The target is a bacterial DUF222 domain-containing protein.

Target sequence: MPDHDPDHREQTPPTMSRRTRQALEQLERDVLEARRLGNAVAGHPHIDRRVFELTKIAVARIDRNPSLVQAGLDNIERWTRQKGGYVPLCHAEWKALIEERPWPELRTLLLQDNDEGQRLRSSHPSSGPEFVTEKERATIHAMIPSEWRPK

Starting minibinder sequence: MSREERRRLRARYLALAEALDAQHDKLLAVIETGFPEEVRERLRKRLGRAFQEIAEELLRGYRAAS

Computed backbone of the complex, before any changes:
């Protein structure tokens, strides 16, 4: 048996067993196969349109008060703590964007009317009532019902 | 590598990142409901560290394909 520093061994996370790592590797294979088989399936256009309209409302608030961008970083930090230090790729991307780019550039990225804009909007950390009120959210959901389709 | 191959590789890394986050959330829920409070913070941090190691590898691959 190899001789290990007990303090280092005790710091090794016991919650990530070999069995868990093997399960994640299997999940990777399964997701890749599922993506290959299903990537042509049409999305839910009403959800994407709702997110776009809600994003426009948030953008208008940030235009009037650019310090609200910091609340998005605060959200990422809070979610990271809730996850024990794990930062999903989408949040790592947004953190870098917010830290490295001025608001006009972020605004342009968020308002792109294309697949990349849709992808970025779906994970935008500027969420919550300081960005879009409950009444505004309800109004957008009512205007874009689940049967909504683009022209 | 062609632009088409890069685009497919990016999509693969994004799909893996979504799956990783979903699996993390499932395991976090087990911690929150299946363990005494006195150990939950320690377990959350150990889970987060393990997933973050995988996440950083995925991020490097995603950036290289971008």

All structures and binding outcomes here are computational predictions, and none has been measured.

## Variant 1: three sites on helix 2

The binder is changed by p.Leu43Phe + p.Ala55Gly + p.Leu59Ala. What follows is a large predicted loss of binding, with no reliable bound structure. In the starting design, binder Ala55 rests against target Tyr86 and binder Leu59 against target Leu89, while binder Leu43 has no consistent partner. Trimming those nonpolar contacts could be costly, and glycine tends to loosen a helix, but the three effects cannot be separated.

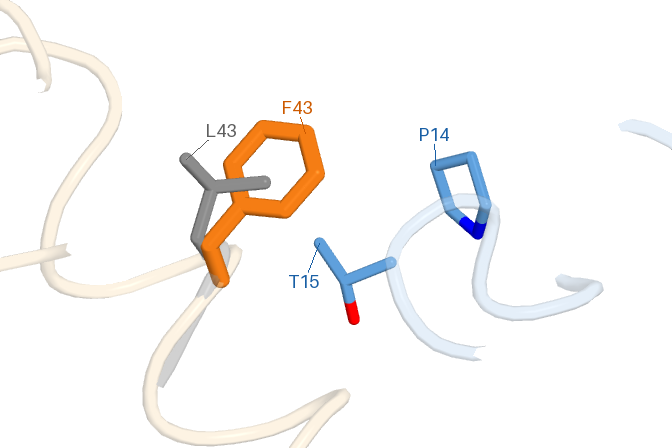
Close-up of p.Leu43Phe near target Pro14 and Thr15, with the old side chain gray, the new one orange and target residues blue. The close-ups each come from a single predicted structure, whose polar contacts are dashed; some don't hold up in repeat predictions, and the text doesn't count them.

## Variant 2: position 17

In terms of predicted binding, p.Ala17Gly is neither a gain nor a loss relative to the starting design. The alanine, on helix 1, sits against target Leu89, whereas glycine only grazes Leu89 and Tyr86. The binder shifts, losing its contacts with target Arg35 but bringing its Leu20 and Leu58 against target Leu27 and Leu24, respectively. These changes may cancel out, and the starting design stays.

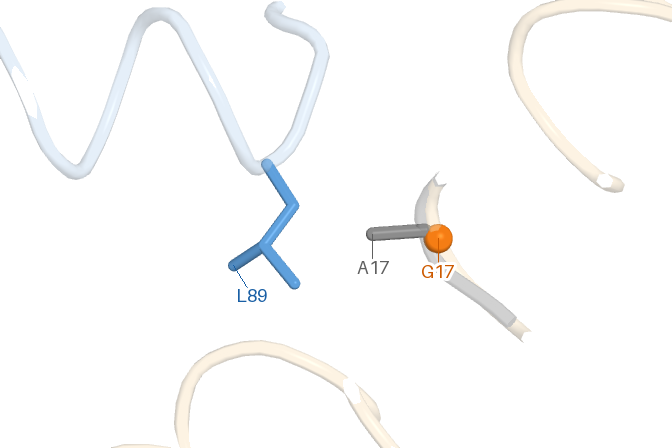
Close-up of p.Ala17Gly with target Leu89.

## Variant 3: position 62

Under p.Tyr62Phe, predicted binding is better. The tyrosine, on helix 2, lies against target Leu89 and hydrogen-bonds to target Arg119. Phenylalanine lacks the hydroxyl and gives up that bond, but keeps Leu89 and adds contact with target Glu93.

The binder also shifts: its Leu58 meets target Leu24, its Leu59 leaves target Leu89, and its Ala15 and Glu18 let go of target Arg35. The ring appears to matter more than the hydroxyl, perhaps because a plain ring settles more easily against the target helix. This becomes the best design so far.

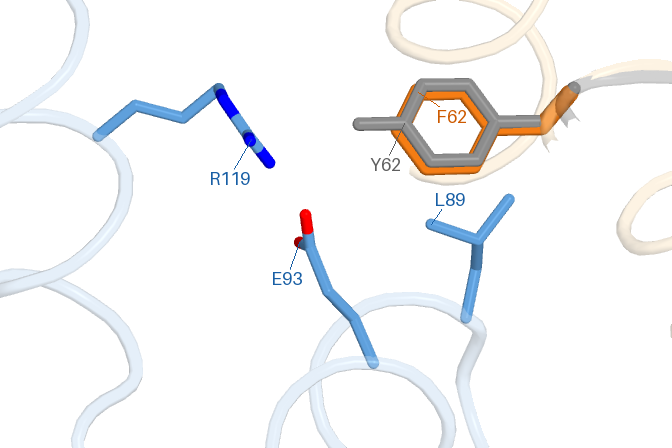
Close-up of p.Tyr62Phe with target Leu89, Glu93 and Arg119.

## Variant 4: position 52

The complex with the binder bearing p.Gln52Met is predicted to be far looser than with the best design so far, and its geometry is uncertain. Binder Gln52 lies along target Tyr86 and Val87 and hydrogen-bonds to the Val87 backbone. Methionine is similar in length but has no amide, so it probably leaves this loop's backbone without a partner. The glutamine stays.

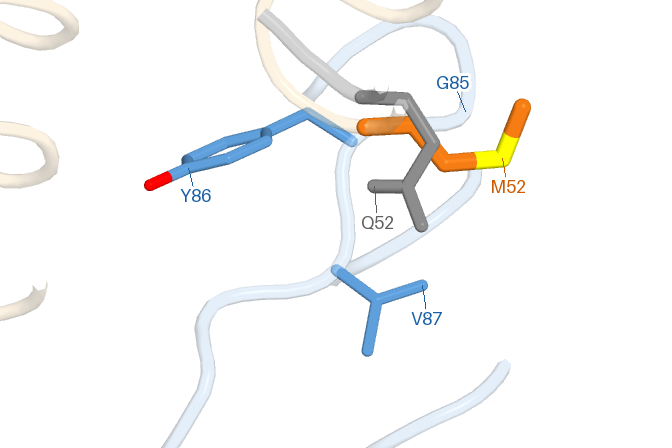
Close-up of p.Gln52Met with target Gly85, Tyr86 and Val87.

## Variant 5: position 49

The replacement p.Arg49Lys in the binder leaves predicted binding about where it is. Both side chains are long and positively charged, and both merely brush target Gly84 from helix 2. Little seems to depend on the difference, and the replacement is not kept.

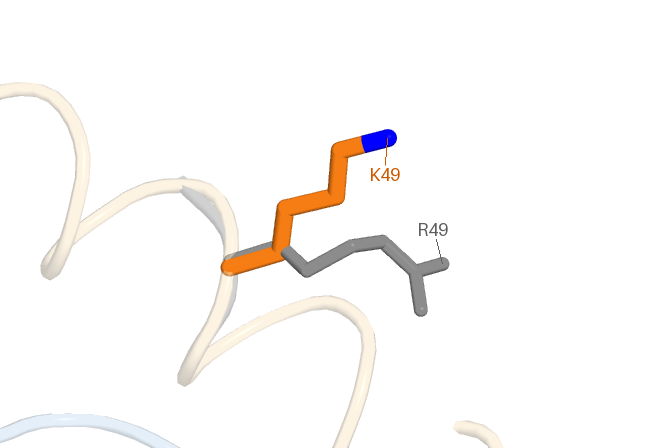
Close-up of p.Arg49Lys, with no target residue near enough to draw.

## Variant 6: position 21

Carrying p.Asp21Arg, the binder is predicted to bind far more weakly than the best design so far, and no dependable complex emerges. Binder Asp21, on helix 1, forms a salt bridge with target Lys83, makes a backbone hydrogen bond with target Tyr86 and touches target Pro88. Arginine is much longer and would bring a positive charge toward the lysine, so both size and charge may count against it. It is dropped.

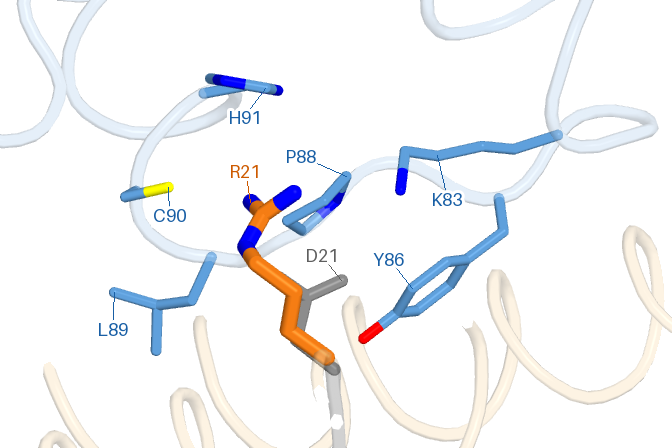
Close-up of p.Asp21Arg with target Lys83, Tyr86 and Pro88 among its neighbors.

## Variant 7: position 19

The binder is changed by p.Ala19Ser, and the predicted result is weaker binding. The alanine's methyl group, on helix 1, fits against target Leu27, while serine makes only glancing contact with Leu27 and Val31. A hydroxyl is costly to shield from water, and these nonpolar side chains offer no hydrogen bond in return, which may explain the loss. The alanine stays.

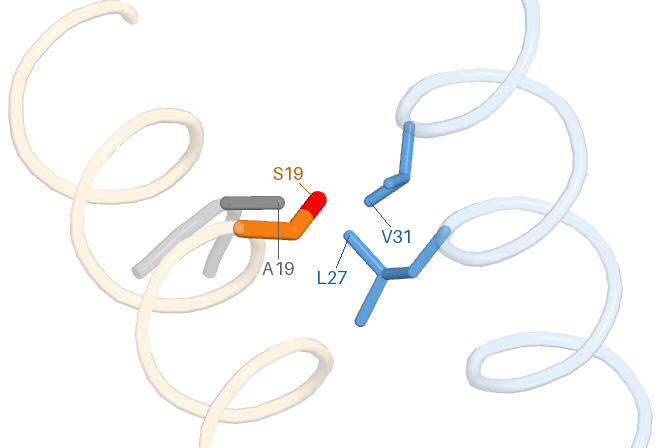
Close-up of p.Ala19Ser with target Leu27 and Val31.

## Variant 8: position 21

For predicted binding, p.Asp21Met is a long step backward from the best design so far, leaving the binder without a credible placement. Methionine is uncharged, so repulsion from target Lys83 cannot be the whole story at this position. Like arginine, it probably suffers from replacing a compact carboxylate beside target Lys83 and Tyr86 with something longer. It is not kept.

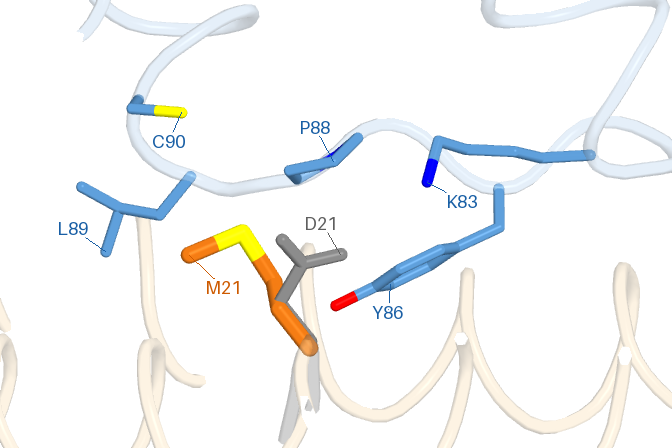
Close-up of p.Asp21Met with target Lys83, Tyr86 and Pro88 among its neighbors.

## Variant 9: positions 16, 51 and 54

Under p.Leu16Ile + p.Phe51Leu + p.Ile54Val, predicted binding is much worse. Binder residue 16 keeps target Glu28 but trades target Leu27 for Leu24. Residue 51 still meets target Tyr86, now without an aromatic ring, and the shorter residue 54 holds target Leu24 but loses Thr20.

Elsewhere, binder Asp21 loses its salt bridge with target Lys83, and binder Gln52 its bond to the target Val87 backbone. New polar links to target Arg35, Tyr86 and Glu100 do not make up the difference. Exact nonpolar shape may matter here, though no single replacement can be blamed. All three are discarded.

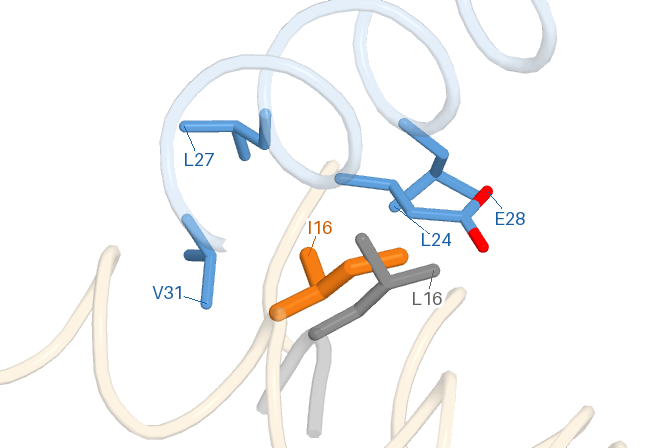
Close-up of p.Leu16Ile with target Leu24, Leu27, Glu28 and Val31.

## Variant 10: position 21

With p.Asp21Phe, the complex is expected to be far looser than with the best design so far, and it cannot be modelled with confidence. A rigid ring cannot reproduce the aspartate's polar contacts at target Lys83 and Tyr86, and may crowd the loop. Basic, flexible nonpolar and aromatic side chains have all fared badly here, suggesting a need for small size, a carboxylate or both. The aspartate stays.

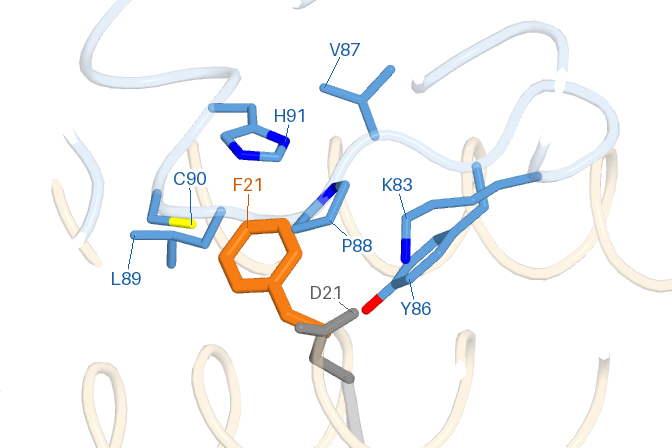
Close-up of p.Asp21Phe with target Lys83, Tyr86, Val87 and Pro88 among its neighbors.

## Variant 11: position 57

The replacement p.Glu57Arg in the binder greatly weakens predicted binding, and no trustworthy arrangement is found. The glutamate, on helix 2, rests against target Met16 and Thr20, with no salt bridge to lose. Those contacts alone do not explain so large a drop, although added length or a positive charge near target Arg19 could contribute. The glutamate is retained.

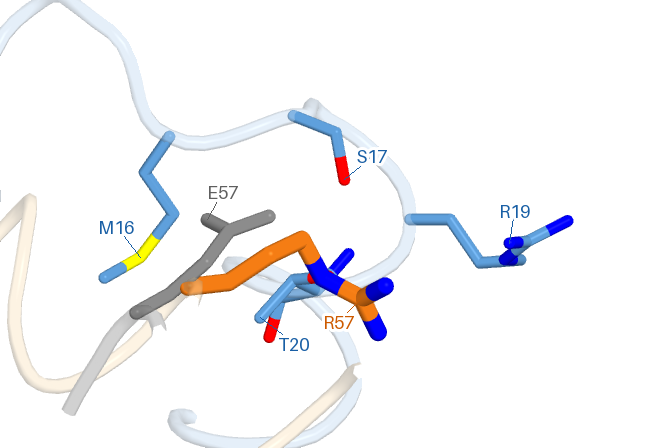
Close-up of p.Glu57Arg with target Met16, Ser17, Arg19 and Thr20.

## Variant 12: three sites on helix 1

Carrying p.Tyr13Val + p.Ala19Tyr + p.Asp21Met, the binder is severely impaired in predicted binding, with no well-defined position on the target. Binder Tyr13 only skims target residues 11 to 13, while a tyrosine at binder position 19 might crowd target Leu27. However, p.Asp21Met already causes a comparable predicted loss alone, so this variant says little about the other two. None is kept.

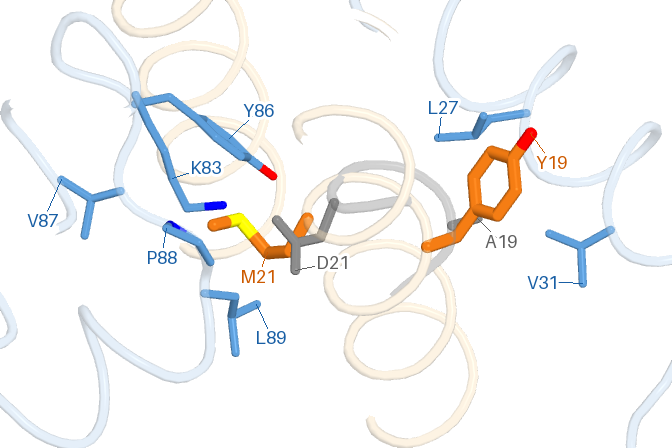
Close-up of p.Ala19Tyr + p.Asp21Met with target Leu27, Val31, Lys83 and Tyr86 among their neighbors.

## Variant 13: position 8

The binder is changed by p.Arg8His, with essentially no net effect on predicted binding. Neither side chain makes lasting contact with the target from this spot early in helix 1. The salt bridge between binder Glu18 and target Arg35 returns without evident benefit. The best design so far stands.

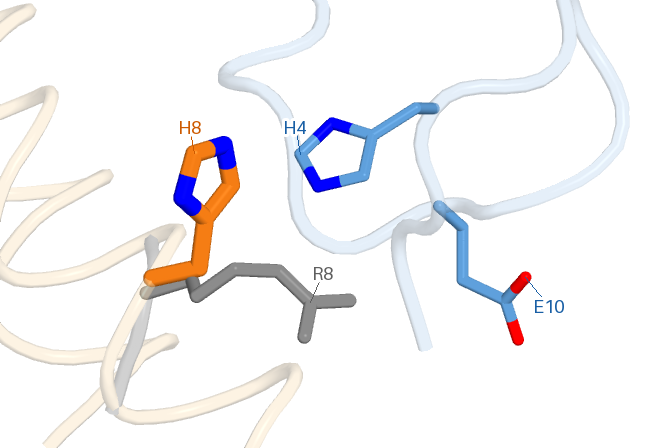
Close-up of p.Arg8His with target His4 and Glu10.

## Variant 14: positions 24, 52 and 59

In predicted binding, p.His24Phe + p.Gln52Asn + p.Leu59Phe is an improvement over the best design so far. Binder Phe24 keeps the histidine's contacts with target Lys83 and Tyr86 using a less polar ring. Binder Asn52 retains the amide that methionine lacked, staying against target Tyr86 and hydrogen-bonding to the backbone of Gly85 as well as Val87. Binder Phe59 covers target Ala92, as the leucine did, and extends to Glu93.

Binder Asp21 now hydrogen-bonds to target Tyr86 in place of its earlier contacts, so its salt bridge with target Lys83 appears dispensable in this setting. Binder Glu18 and Arg63 form salt bridges with target Arg35 and Glu100, respectively. The gain belongs to the combination, and all three replacements are carried forward.

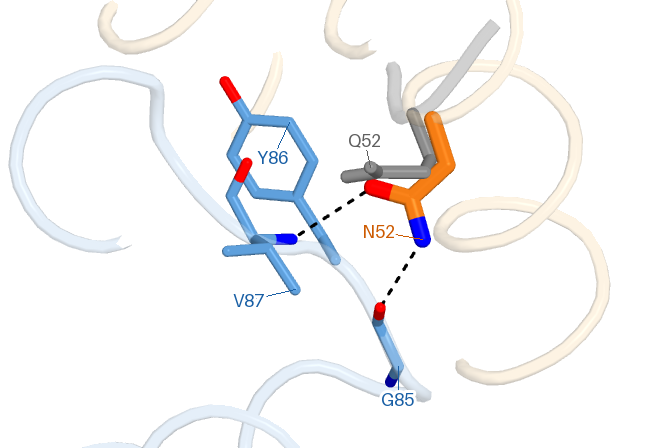
Close-up of p.Gln52Asn with target Gly85, Tyr86 and Val87.

## Variant 15: position 20

Under p.Leu20Met, predicted binding is largely unaffected. The leucine, on helix 1, leans on target Tyr86, whereas methionine leans on target Leu24. One nonpolar contact replaces another, suggesting some room for different shapes between these target residues. The leucine stays.

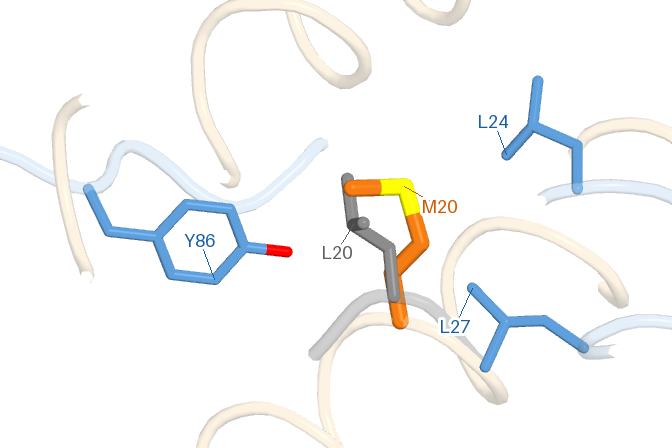
Close-up of p.Leu20Met with target Leu24, Leu27 and Tyr86.

## Variant 16: position 9

The complex with the binder bearing p.Leu9Glu is predicted to be about as tight as with the best design so far. The leucine touches target Gln11, while glutamate finds no regular partner. Binder Phe59 gains target Leu89, and binder Glu18 loses its salt bridge with target Arg35. The Gln11 contact seems to contribute little, and the replacement is not kept.

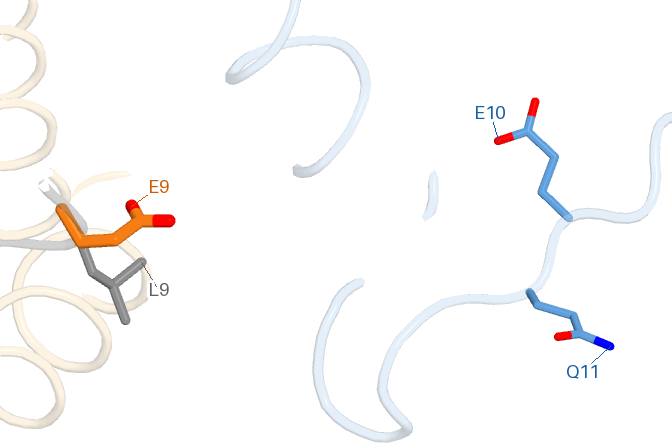
Close-up of p.Leu9Glu with target Glu10 and Gln11.

## Variant 17: positions 10, 14 and 44

The combination p.Arg10Phe + p.Leu14Trp + p.Arg44Gln sharply weakens predicted binding and leaves the binder's placement unresolved. Binder Arg10 forms a salt bridge with target Glu116, despite lying near the like-charged target Arg119. Binder Leu14 rests on that same Arg119, and binder Arg44 only grazes target residues 82 to 84. Losing the charge pair or forcing two large rings into this area could be responsible. The set is discarded.

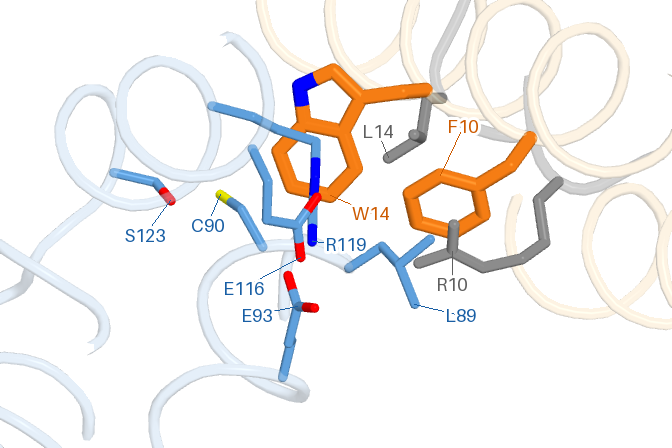
Close-up of p.Arg10Phe + p.Leu14Trp with target Glu93, Glu116 and Arg119 among their neighbors.

## Variant 18: positions 10, 45 and 49

Carrying p.Arg10Thr + p.Lys45Thr + p.Arg49Asn, the binder is predicted to be far weaker than the best design so far, with no convincing bound structure. Binder Lys45 and Arg49 make only faint contact with target Gly84. Removing binder Arg10, the partner of target Glu116, is shared with the previous variant and is the natural suspect. Still, it is never replaced alone, and this variant removes three positive charges at once. None of the replacements is kept.

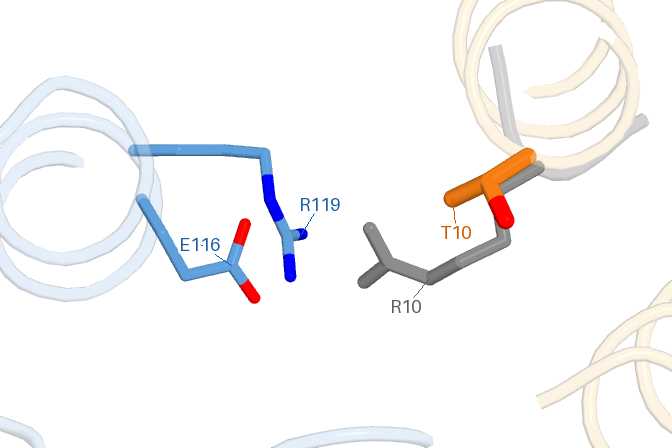
Close-up of p.Arg10Thr with target Glu116 and Arg119.

## Variant 19: position 27

The binder is changed by p.Leu27Arg, and predicted binding is enhanced. Neither the leucine nor the arginine at this helix 1 position holds any consistent contact with the target. Elsewhere, binder Gln23 gains a hydrogen bond to target Asp30 and binder Phe59 reaches target Leu89, while binder Glu18 loses its salt bridge with target Arg35. The effect may be indirect, as the residue's own contacts do not explain it. The replacement is kept.

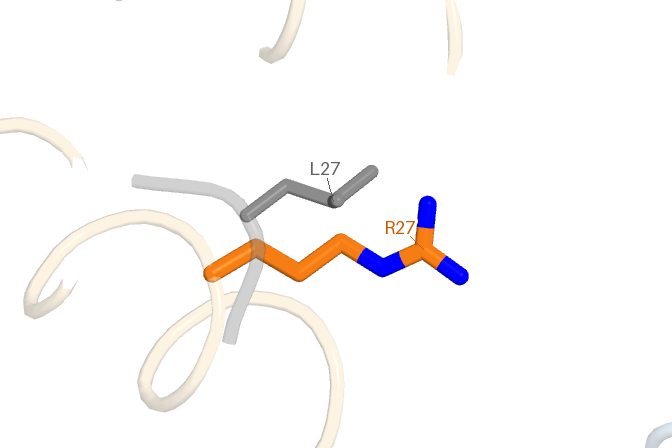
Close-up of p.Leu27Arg, with no target residue near enough to draw.

## What the predictions favor

The best design overall is variant 19, carrying p.His24Phe + p.Leu27Arg + p.Gln52Asn + p.Leu59Phe + p.Tyr62Phe. It is predicted to bind far better than the starting design, with a confidently modelled interface.

Final sequence: MSREERRRLRARYLALAEALDAQFDKRLAVIETGFPEEVRERLRKRLGRAFNEIAEELFRGFRAAS

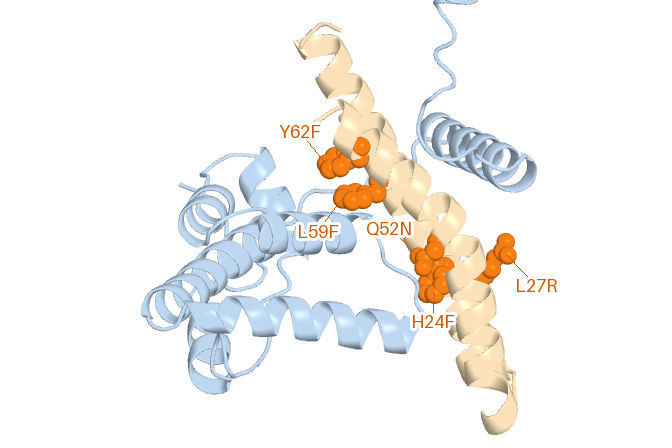
The whole final complex, with the target pale blue, the binder pale orange and side chains that differ from the start as orange spheres.

Around the target's Tyr86 loop, the predictions favor nonpolar cover together with short polar side chains. Binder Phe24 and Phe51 lie against Tyr86, binder Asp21 hydrogen-bonds to it, and binder Asn52 engages the loop's backbone. Position 21 is best left as aspartate, and position 52 appears to need an amide.

The target's helices mostly call for well-fitted nonpolar groups. Binder Phe59 and Phe62 cover target Leu89 and Glu93, with phenylalanine preferred to tyrosine at 62. Binder Leu16, Ala19, Leu20, Ile54 and Leu58 meet the patch formed by target Leu24 and Leu27.

Charged side chains complete the modelled interface: binder Arg10 pairs with target Glu116, Arg12 with target Glu28, Asp25 with target Lys83 and Arg63 with target Glu100. None of these is tested alone, and the bridge to target Arg35 comes and goes without tracking the outcome. Arginine is also favored over leucine at binder position 27, for reasons that remain unclear.

The predictions argue against bulky replacements for binder Asp21, methionine at 52, serine at 19 and arginine at 57. Less certainly, because the evidence comes from combined replacements, they also discourage removing binder Arg10 or shrinking the nonpolar side chains that helix 2 presents to the target.